Researcher: A tryptophan on a helix marks the site on this target, a YCII-related domain-containing protein. The binder is a nanobody.

The target sequence: MEYMLMYWETAEDEACRNDPARAGPYWAAWTAYIGALQASGCMTSGNGLQPPATATTVRIRGGQRQVQDGPFADTREHLGGYVILDVESLDQALEWAARAPCAATGGTEVRPVEPPPPGITPR

The starting nanobody: EVQLVESGGGLVQPGRSLTLSCAASGSTGDDLADGWYRQAPGKQRELVAAIVFSYTYYADSVKGRFTISRDNAKNSIYLQMNSLRPEDTALYYCARTRIRNLDIWYWGQGTQVTVSS

In silico complex, binder last:
């Protein structure tokens, strides 16, 4: 069963990942976590995302394109990255979610992935 | 292509030391995250030690006994293992990734460490 884990980070977490004086512990913790995922064999894909300030939101209203700087929602925590896990249960996905560095400061959101349409081989 | 080749494993008595070496090729840079992992028979692969920039990380079971280091000029990663115990018996793997692209990992083939009397 596939689950998306979305890693929501605080502004302080974001500051650490880009500050040379604080980036070492930040990336060491994430490397240890993702390394455990890689060793387990359950991670099928994933990426870190650039900061929310690099996001752009596009809407069409009355036939007009509206372009707004920033992410879709104005939230305290921002999406910093994601993975897709293939695990046996929701409980296993929640165990991985709790181990993420951001679980202690922001949060890890877990959402089941829609199964592929019949007759299509998953990637 | 990135290749990682481990060496330095062997059979040793408890309380002795070994140094594992990992020769890397095909990738360089200052954003590399490197680590040593191990897999004992019937167990899952686990992190032993990691190095990112100058920052190091250790599993609780090896802290104080093992030391990871990296020589960027030789593109080599080392694991100094002191005070070896039978429970350290495992196949040891070198691994490499980039901090901004943690979805792509490279693994070596492993070197066996056996600790027994």
């Amino acid at each position: 069963m596939e689950y998306m884990l979305m890693y929501w980070e605080t502004a302080e977490d974001e500051a650490c990942r880009n500050d040379p004086a604080r980036a070492g512990p930040y990336w060491a913790a994430w490397t240890a976590y993702i390394g455990a995922l890689q060793a387990s064999g359950c991670m099928t894909s994933g990426n870190g995302l650039q900061p929310p300030a690099t996001a752009t939101t596009v809407r069409i209203r009355g036939g007009q394109r509206q372009v707004q700087d920033g992410p879709f929602a104005d939230t305290r925590e921002h999406l910093g990255g994601y993975v897709i896990l293939d695990v046996e249960s929701l409980d296993q996905a929640l165990e991985w979610a709790a181990r993420a560095p951001c679980a202690a400061t922001g949060g890890t959101e877990v959402r089941p992935v829609e199964p592929p349409p019949p007759g299509i081989t998953p990637r | 292509e990135v290749q990682l080749v481990e060496s330095g494993g062997g059979l040793v008595q408890p309380g002795r030391s070994l140094t594992l070496s990992c020769a890397a090729s095909g990738s360089t840079g200052d954003d590399l995250a490197d680590g040593w992992y191990r897999q004992a028979p019937g167990k899952q692969r686990e992190l032993v030690a990691a190095i990112v920039f100058s920052y190091t990380y250790y599993a609780d079971s090896v802290k104080g006994r093992f030391t990871i280091s990296r020589d960027n000029a030789k593109n080599s990663i080392y694991l100094q293992m002191n005070s070896l115990r039978p429970e350290d018996t495992a196949l040891y793997y070198c691994a490499r990734t980039r901090i901004r692209n943690l979805d792509i990992w490279y693994w070596g083939q492993g070197t066996q460490v056996t600790v027994s009397s």

How do they meet?

Modeller: That tryptophan is the target's W27. The nanobody's CDR2 lies along target residues A23 to A28, while CDR3 covers W27 to Q38 and reaches a strand at G46. Numbering is sequential along each chain, with no antibody scheme. Every structure and outcome here is computed, and none is measured. Each variant is made from, and compared with, the incumbent, the best design so far.

Researcher: I99V shortens a CDR3 residue that rests on the target's W27. Where does this variant stand against the incumbent in predicted binding?

Modeller: About level, so I99 stays. Valine still reaches W27, and the binder's F53 now touches that ring too. The extra methyl group of isoleucine appears to add little.

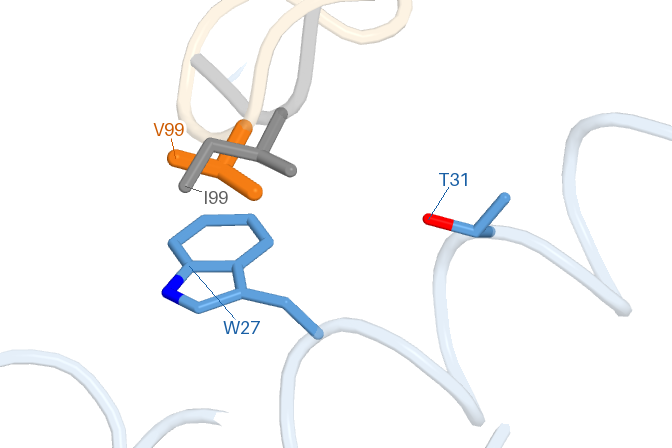
I99V beside target W27 and T31, with the old side chain gray, the new one orange and target residues blue. In every panel, a dashed line is a polar contact in that particular model; the text counts only contacts that most of the models share.

Researcher: Y55W enlarges a CDR2 residue lying over target G24, P25 and A28, while L102G removes a CDR3 side chain touching target W27, W30, T31 and I34. Is this variant predicted to hold on more tightly?

Modeller: No, its modelled grip loosens greatly, and both edits are dropped. The nanobody has no reliable placement on the target. Losing leucine's hydrophobic contacts is a plausible cause, but the bulkier tryptophan could also contribute.

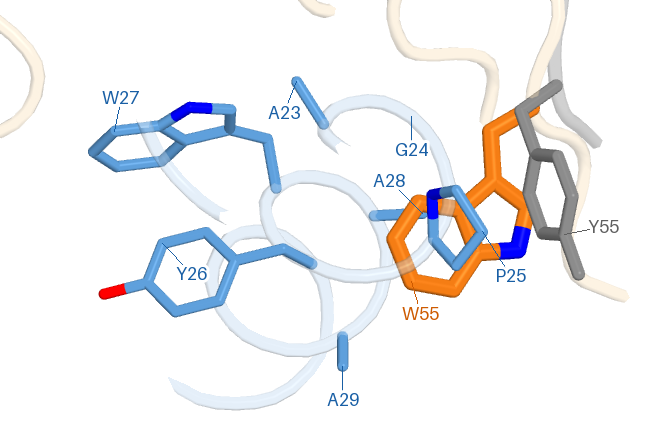
Y55W, with the variant laid onto the earlier design's pose, beside target residues A23 to A29.

Researcher: L102N changes that same leucine, and I104V shortens a CDR3 neighbour that grazes the target's Q38. Weaker or stronger in the prediction?

Modeller: Weaker, so neither is kept. N102 only brushes target W27, T31, I34 and Q38, and V104 makes no consistent contact. A polar amide probably suits this largely hydrophobic patch poorly, though the effects of the edits cannot be separated.

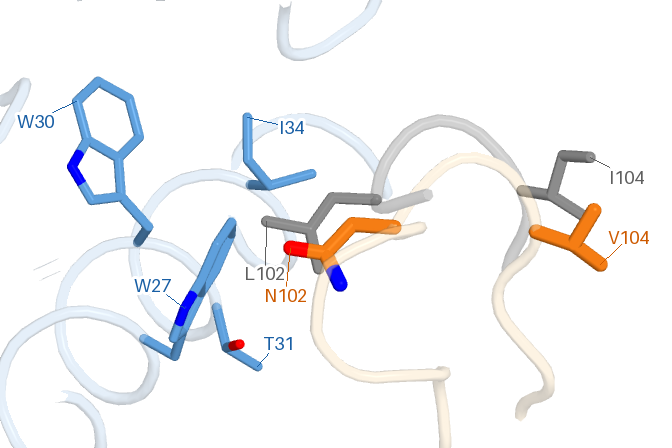
L102N and I104V with target W27, W30, T31 and I34.

Researcher: N101R replaces a CDR3 asparagine that has no stable contact with the target. Is the binder expected to attach better than before?

Modeller: Yes, it is predicted to attach better, and this variant becomes the incumbent. R101 just grazes N47 on the target's strand. Arginine's reach may help, but so light a contact hardly explains the gain.

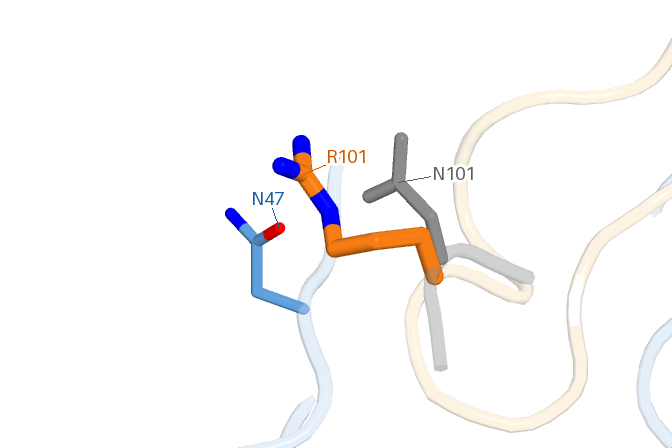
N101R beside target N47.

Researcher: Y55M replaces the ring over target G24, P25 and A28, and R101W replaces the arginine near target N47. Where does the pair stand in computed binding?

Modeller: Far behind the incumbent, which keeps Y55 and R101. No dependable arrangement of the complex emerges, so contacts offer no explanation. Either edit, or both, could be responsible.

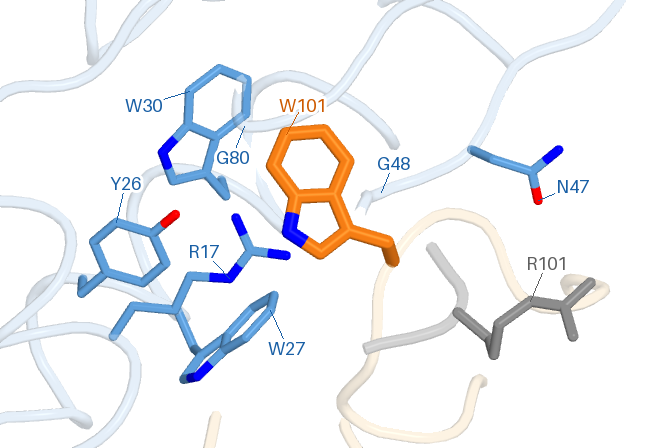
R101W with target residues including R17, W27, W30 and N47.

Researcher: D103L changes a CDR3 aspartate that, in the incumbent, lightly touches target Q38, M43, G46 and N47. Does the modelled hold tighten?

Modeller: Seemingly not; it loosens, and D103 stays. L103 lies against target M43, S45 and G46, and its backbone hydrogen bonds to Q38. Those contacts alone do not explain the loss, but this spot may prefer a polar side chain.

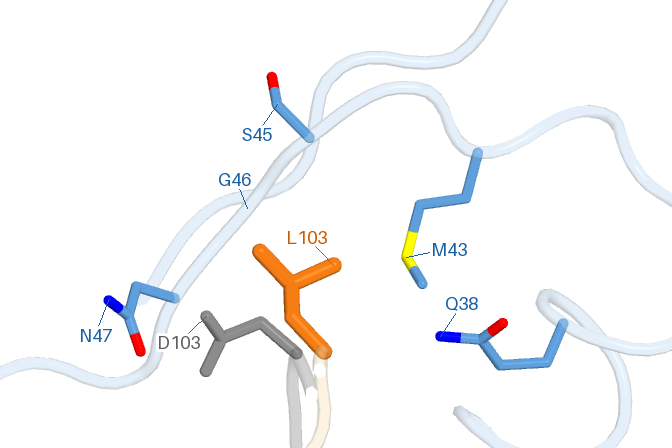
D103L with target Q38, M43, S45, G46 and N47.

Researcher: F53K replaces a CDR2 phenylalanine resting on target A23 and G24. Is predicted binding weaker or stronger?

Modeller: Much weaker, so the edit is dropped. K53 finds no lasting contact, and the binder's L102 loses touch with target T31. A charged, flexible side chain is probably a poor cover for this surface of alanine and glycine.

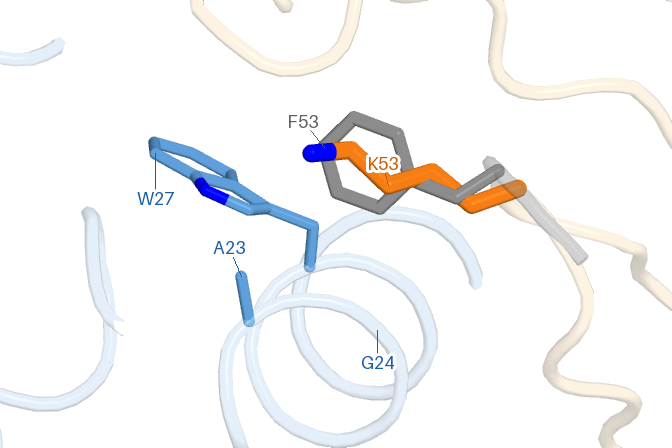
F53K beside target A23, G24 and W27.

Researcher: D103N removes the charge from the aspartate skimming target Q38, M43, G46 and N47. Does the binder attach better in the prediction?

Modeller: No, about as before, so the incumbent stands. N103 hydrogen bonds to target N47 and the backbone of G46, rests against G46, and bonds through its own backbone to Q38. These bonds may only repay the cost of taking polar groups out of water.

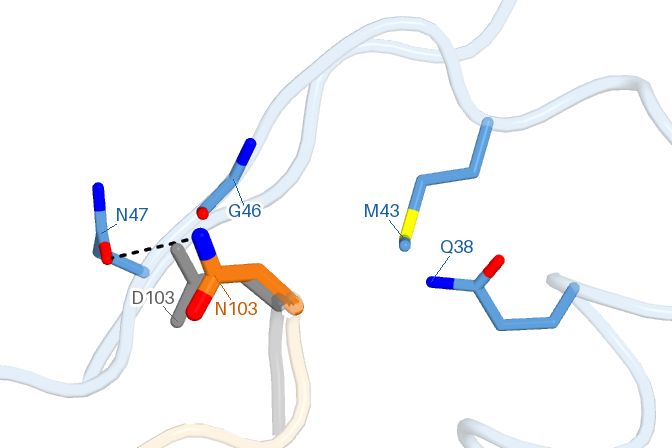
D103N with target Q38, M43, G46 and N47.

Researcher: Y55L changes only the tyrosine over target G24, P25 and A28. Where does its predicted binding stand?

Modeller: Behind the incumbent, so Y55 remains. Leucine keeps G24 and P25 but misses A28. The longer, flat tyrosine likely spans this turn of the target's helix better.

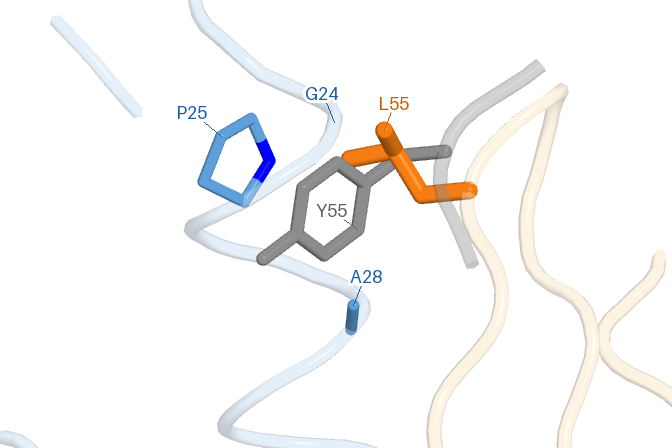
Y55L beside target G24, P25 and A28.

Researcher: Y57M replaces a CDR2 tyrosine now resting on target A32, and D103H replaces the aspartate near target Q38, M43, G46 and N47. Is a tighter hold expected?

Modeller: Seemingly yes, and both edits enter the incumbent. M57 touches target A28 as well as A32. H103 sits against target G46 and hydrogen bonds to N47, with its backbone bonded to Q38. Flexible methionine may fit the alanines, and histidine offers a ring that is also polar, but neither edit can be credited alone.

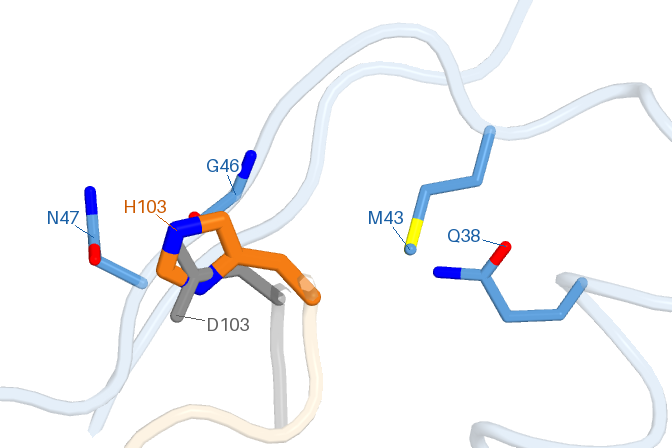
D103H with target Q38, M43, G46 and N47.

Researcher: W105Q replaces the CDR3 tryptophan covering target T31, I34, G35 and Q38. Weaker or stronger, as modelled?

Modeller: Weaker, and W105 stays. Q105 makes no sustained contact, and the loop's other contacts shift. The binder's R100 loses a hydrogen bond to the backbone of target R17, and H103 loses its bond to target Q38. The binder's L102 trades target T31 for Y7, N47 and G48. This suggests that the tryptophan helps position CDR3.

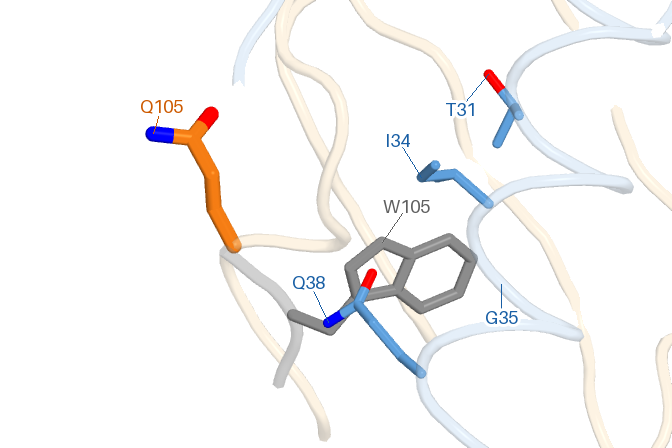
W105Q with target T31, I34, G35 and Q38.

Researcher: W105N puts a shorter amide in place of the same tryptophan on that stretch of helix. Is attachment predicted to improve?

Modeller: No, the modelled binder attaches less well, and the edit is dropped. N105 also fails to settle on the target, with the same changes at the binder's R100, L102 and H103. Neither amide seems able to replace the broad indole surface.

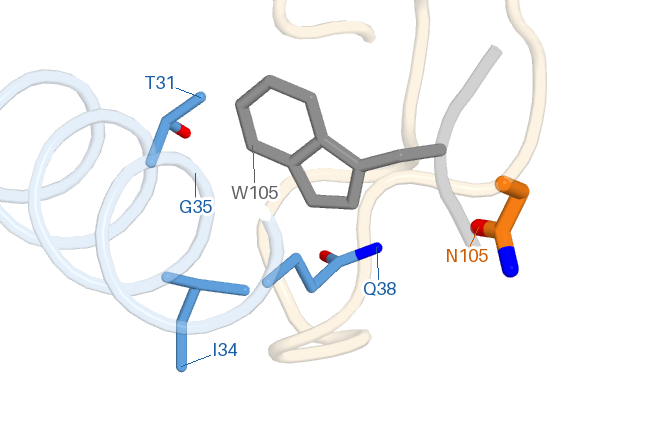
W105N with target T31, I34, G35 and Q38.

Researcher: F53L swaps the ring on target A23 and G24 for a branched side chain. Where does this variant rank in predicted binding?

Modeller: Ahead, and it becomes the incumbent. L53 touches only A23, but the binder's V52 gains contact with target T31, and H103 now rests against target N47. A smaller hydrophobic residue may let the rest of the interface seat better.

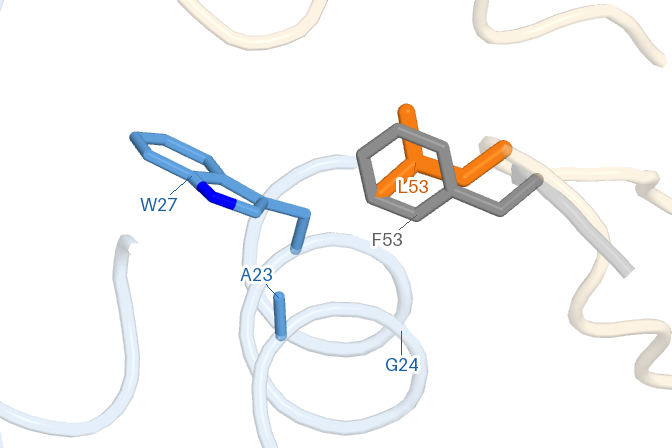
F53L beside target A23, G24 and W27.

Researcher: L53M changes that leucine on target A23. Does the computed grip tighten?

Modeller: Seemingly not; it stays similar, and L53 is retained. Methionine touches target W27 as well as A23, without a clear benefit. The position appears to accept either nonpolar side chain.

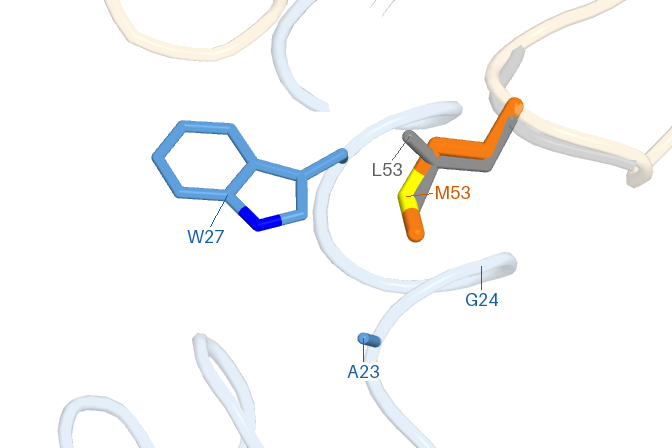
L53M beside target A23, G24 and W27.

Researcher: L53K puts a charge where leucine meets target A23. Is the binder expected to be weaker or stronger?

Modeller: Weaker, so L53 stays. Lysine does reach A23 this time, but the binder's H103 no longer rests against target N47. Lysine loses to both phenylalanine and leucine, while the similarly flexible methionine holds level, which points to its charge as the likely problem.

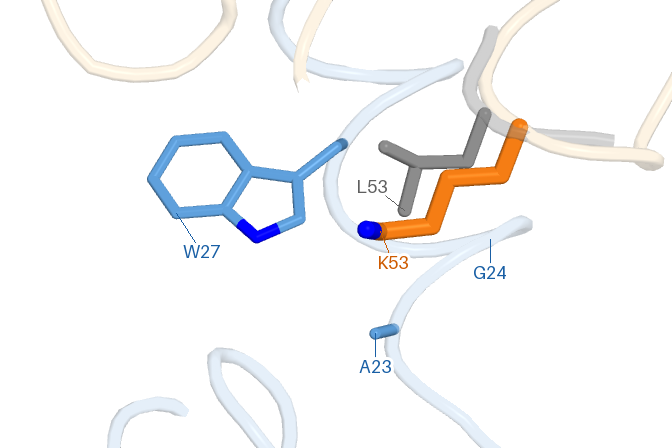
L53K beside target A23, G24 and W27.

Researcher: W105T puts a small, branched residue in place of the tryptophan on target T31, I34, G35 and Q38. Does predicted attachment improve?

Modeller: No, it declines, and W105 is kept. T105 hydrogen bonds to Q38, and the binder's framework residue L47 gains contact with target A32. These apparently cannot make up for the lost cover over the helix.

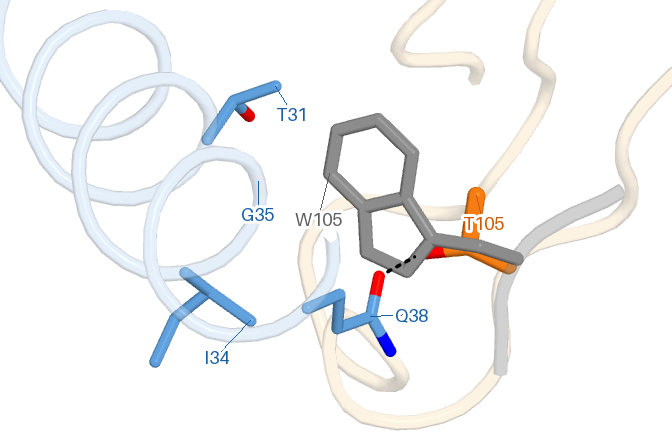
W105T with target T31, I34, G35 and Q38.

Researcher: A33N enlarges a CDR1 alanine touching target T31. Where does it stand in modelled binding?

Modeller: Behind the incumbent, so A33 remains. N33 still touches T31 and adds a hydrogen bond to it, so the contacts leave the loss unexplained. Crowding or burial of the amide may cost more than the bond returns.

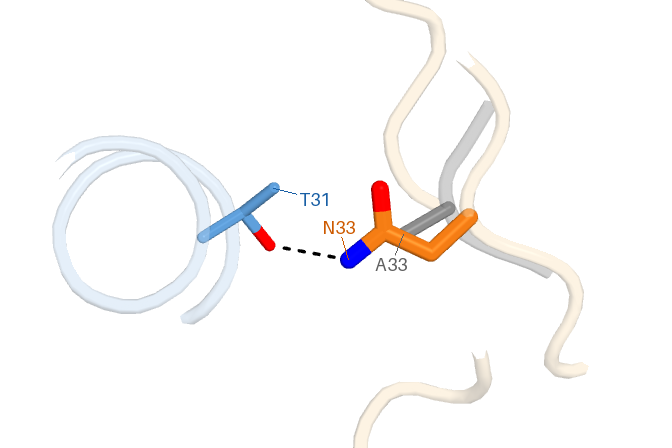
A33N beside target T31.

Researcher: Which design is best overall?

Modeller: The one carrying F53L, Y57M, N101R and D103H. Its predicted binding is far better than the starting nanobody's, and its interface is modelled with confidence.

Its sequence: EVQLVESGGGLVQPGRSLTLSCAASGSTGDDLADGWYRQAPGKQRELVAAIVLSYTMYADSVKGRFTISRDNAKNSIYLQMNSLRPEDTALYYCARTRIRRLHIWYWGQGTQVTVSS

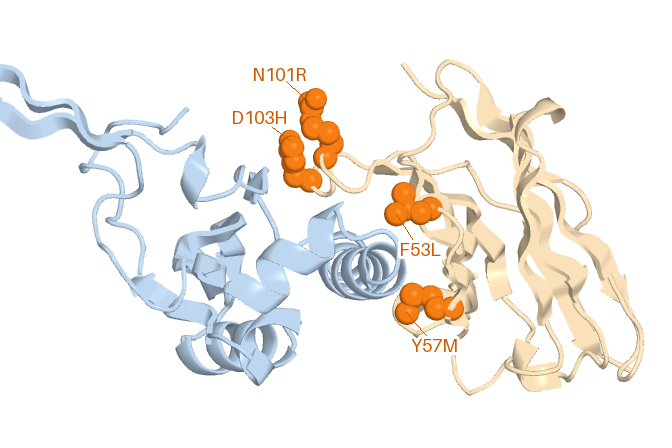
The whole final complex, with the target pale blue, the binder pale orange and side chains that differ from the start as orange spheres.

Researcher: What does this target want from a binder?

Modeller: The predictions favor hydrophobic cover along its helix. In CDR3, that means the large ring of W105 over target T31, I34, G35 and Q38. It probably also means L102 against target W27, W30, T31 and I34, though that evidence comes from paired edits. In CDR2, they favor aromatic Y55 across target G24, P25 and A28, and leucine or methionine at 53 beside target A23. Binder position 33 does better with alanine than asparagine, while 99 takes isoleucine or valine.

Near the target's strand at G46 and N47, they favor the polar side chains of the binder's R101 and H103, the latter supported only together with M57 over target A28 and A32.

In the binder, the predictions argue against lysine at 53, leucine at 55 or 103, smaller polar residues at 105, and probably glycine or asparagine at 102. An added hydrogen bond is no assurance of tighter predicted binding here, especially when it comes at the cost of nonpolar contact with the helix.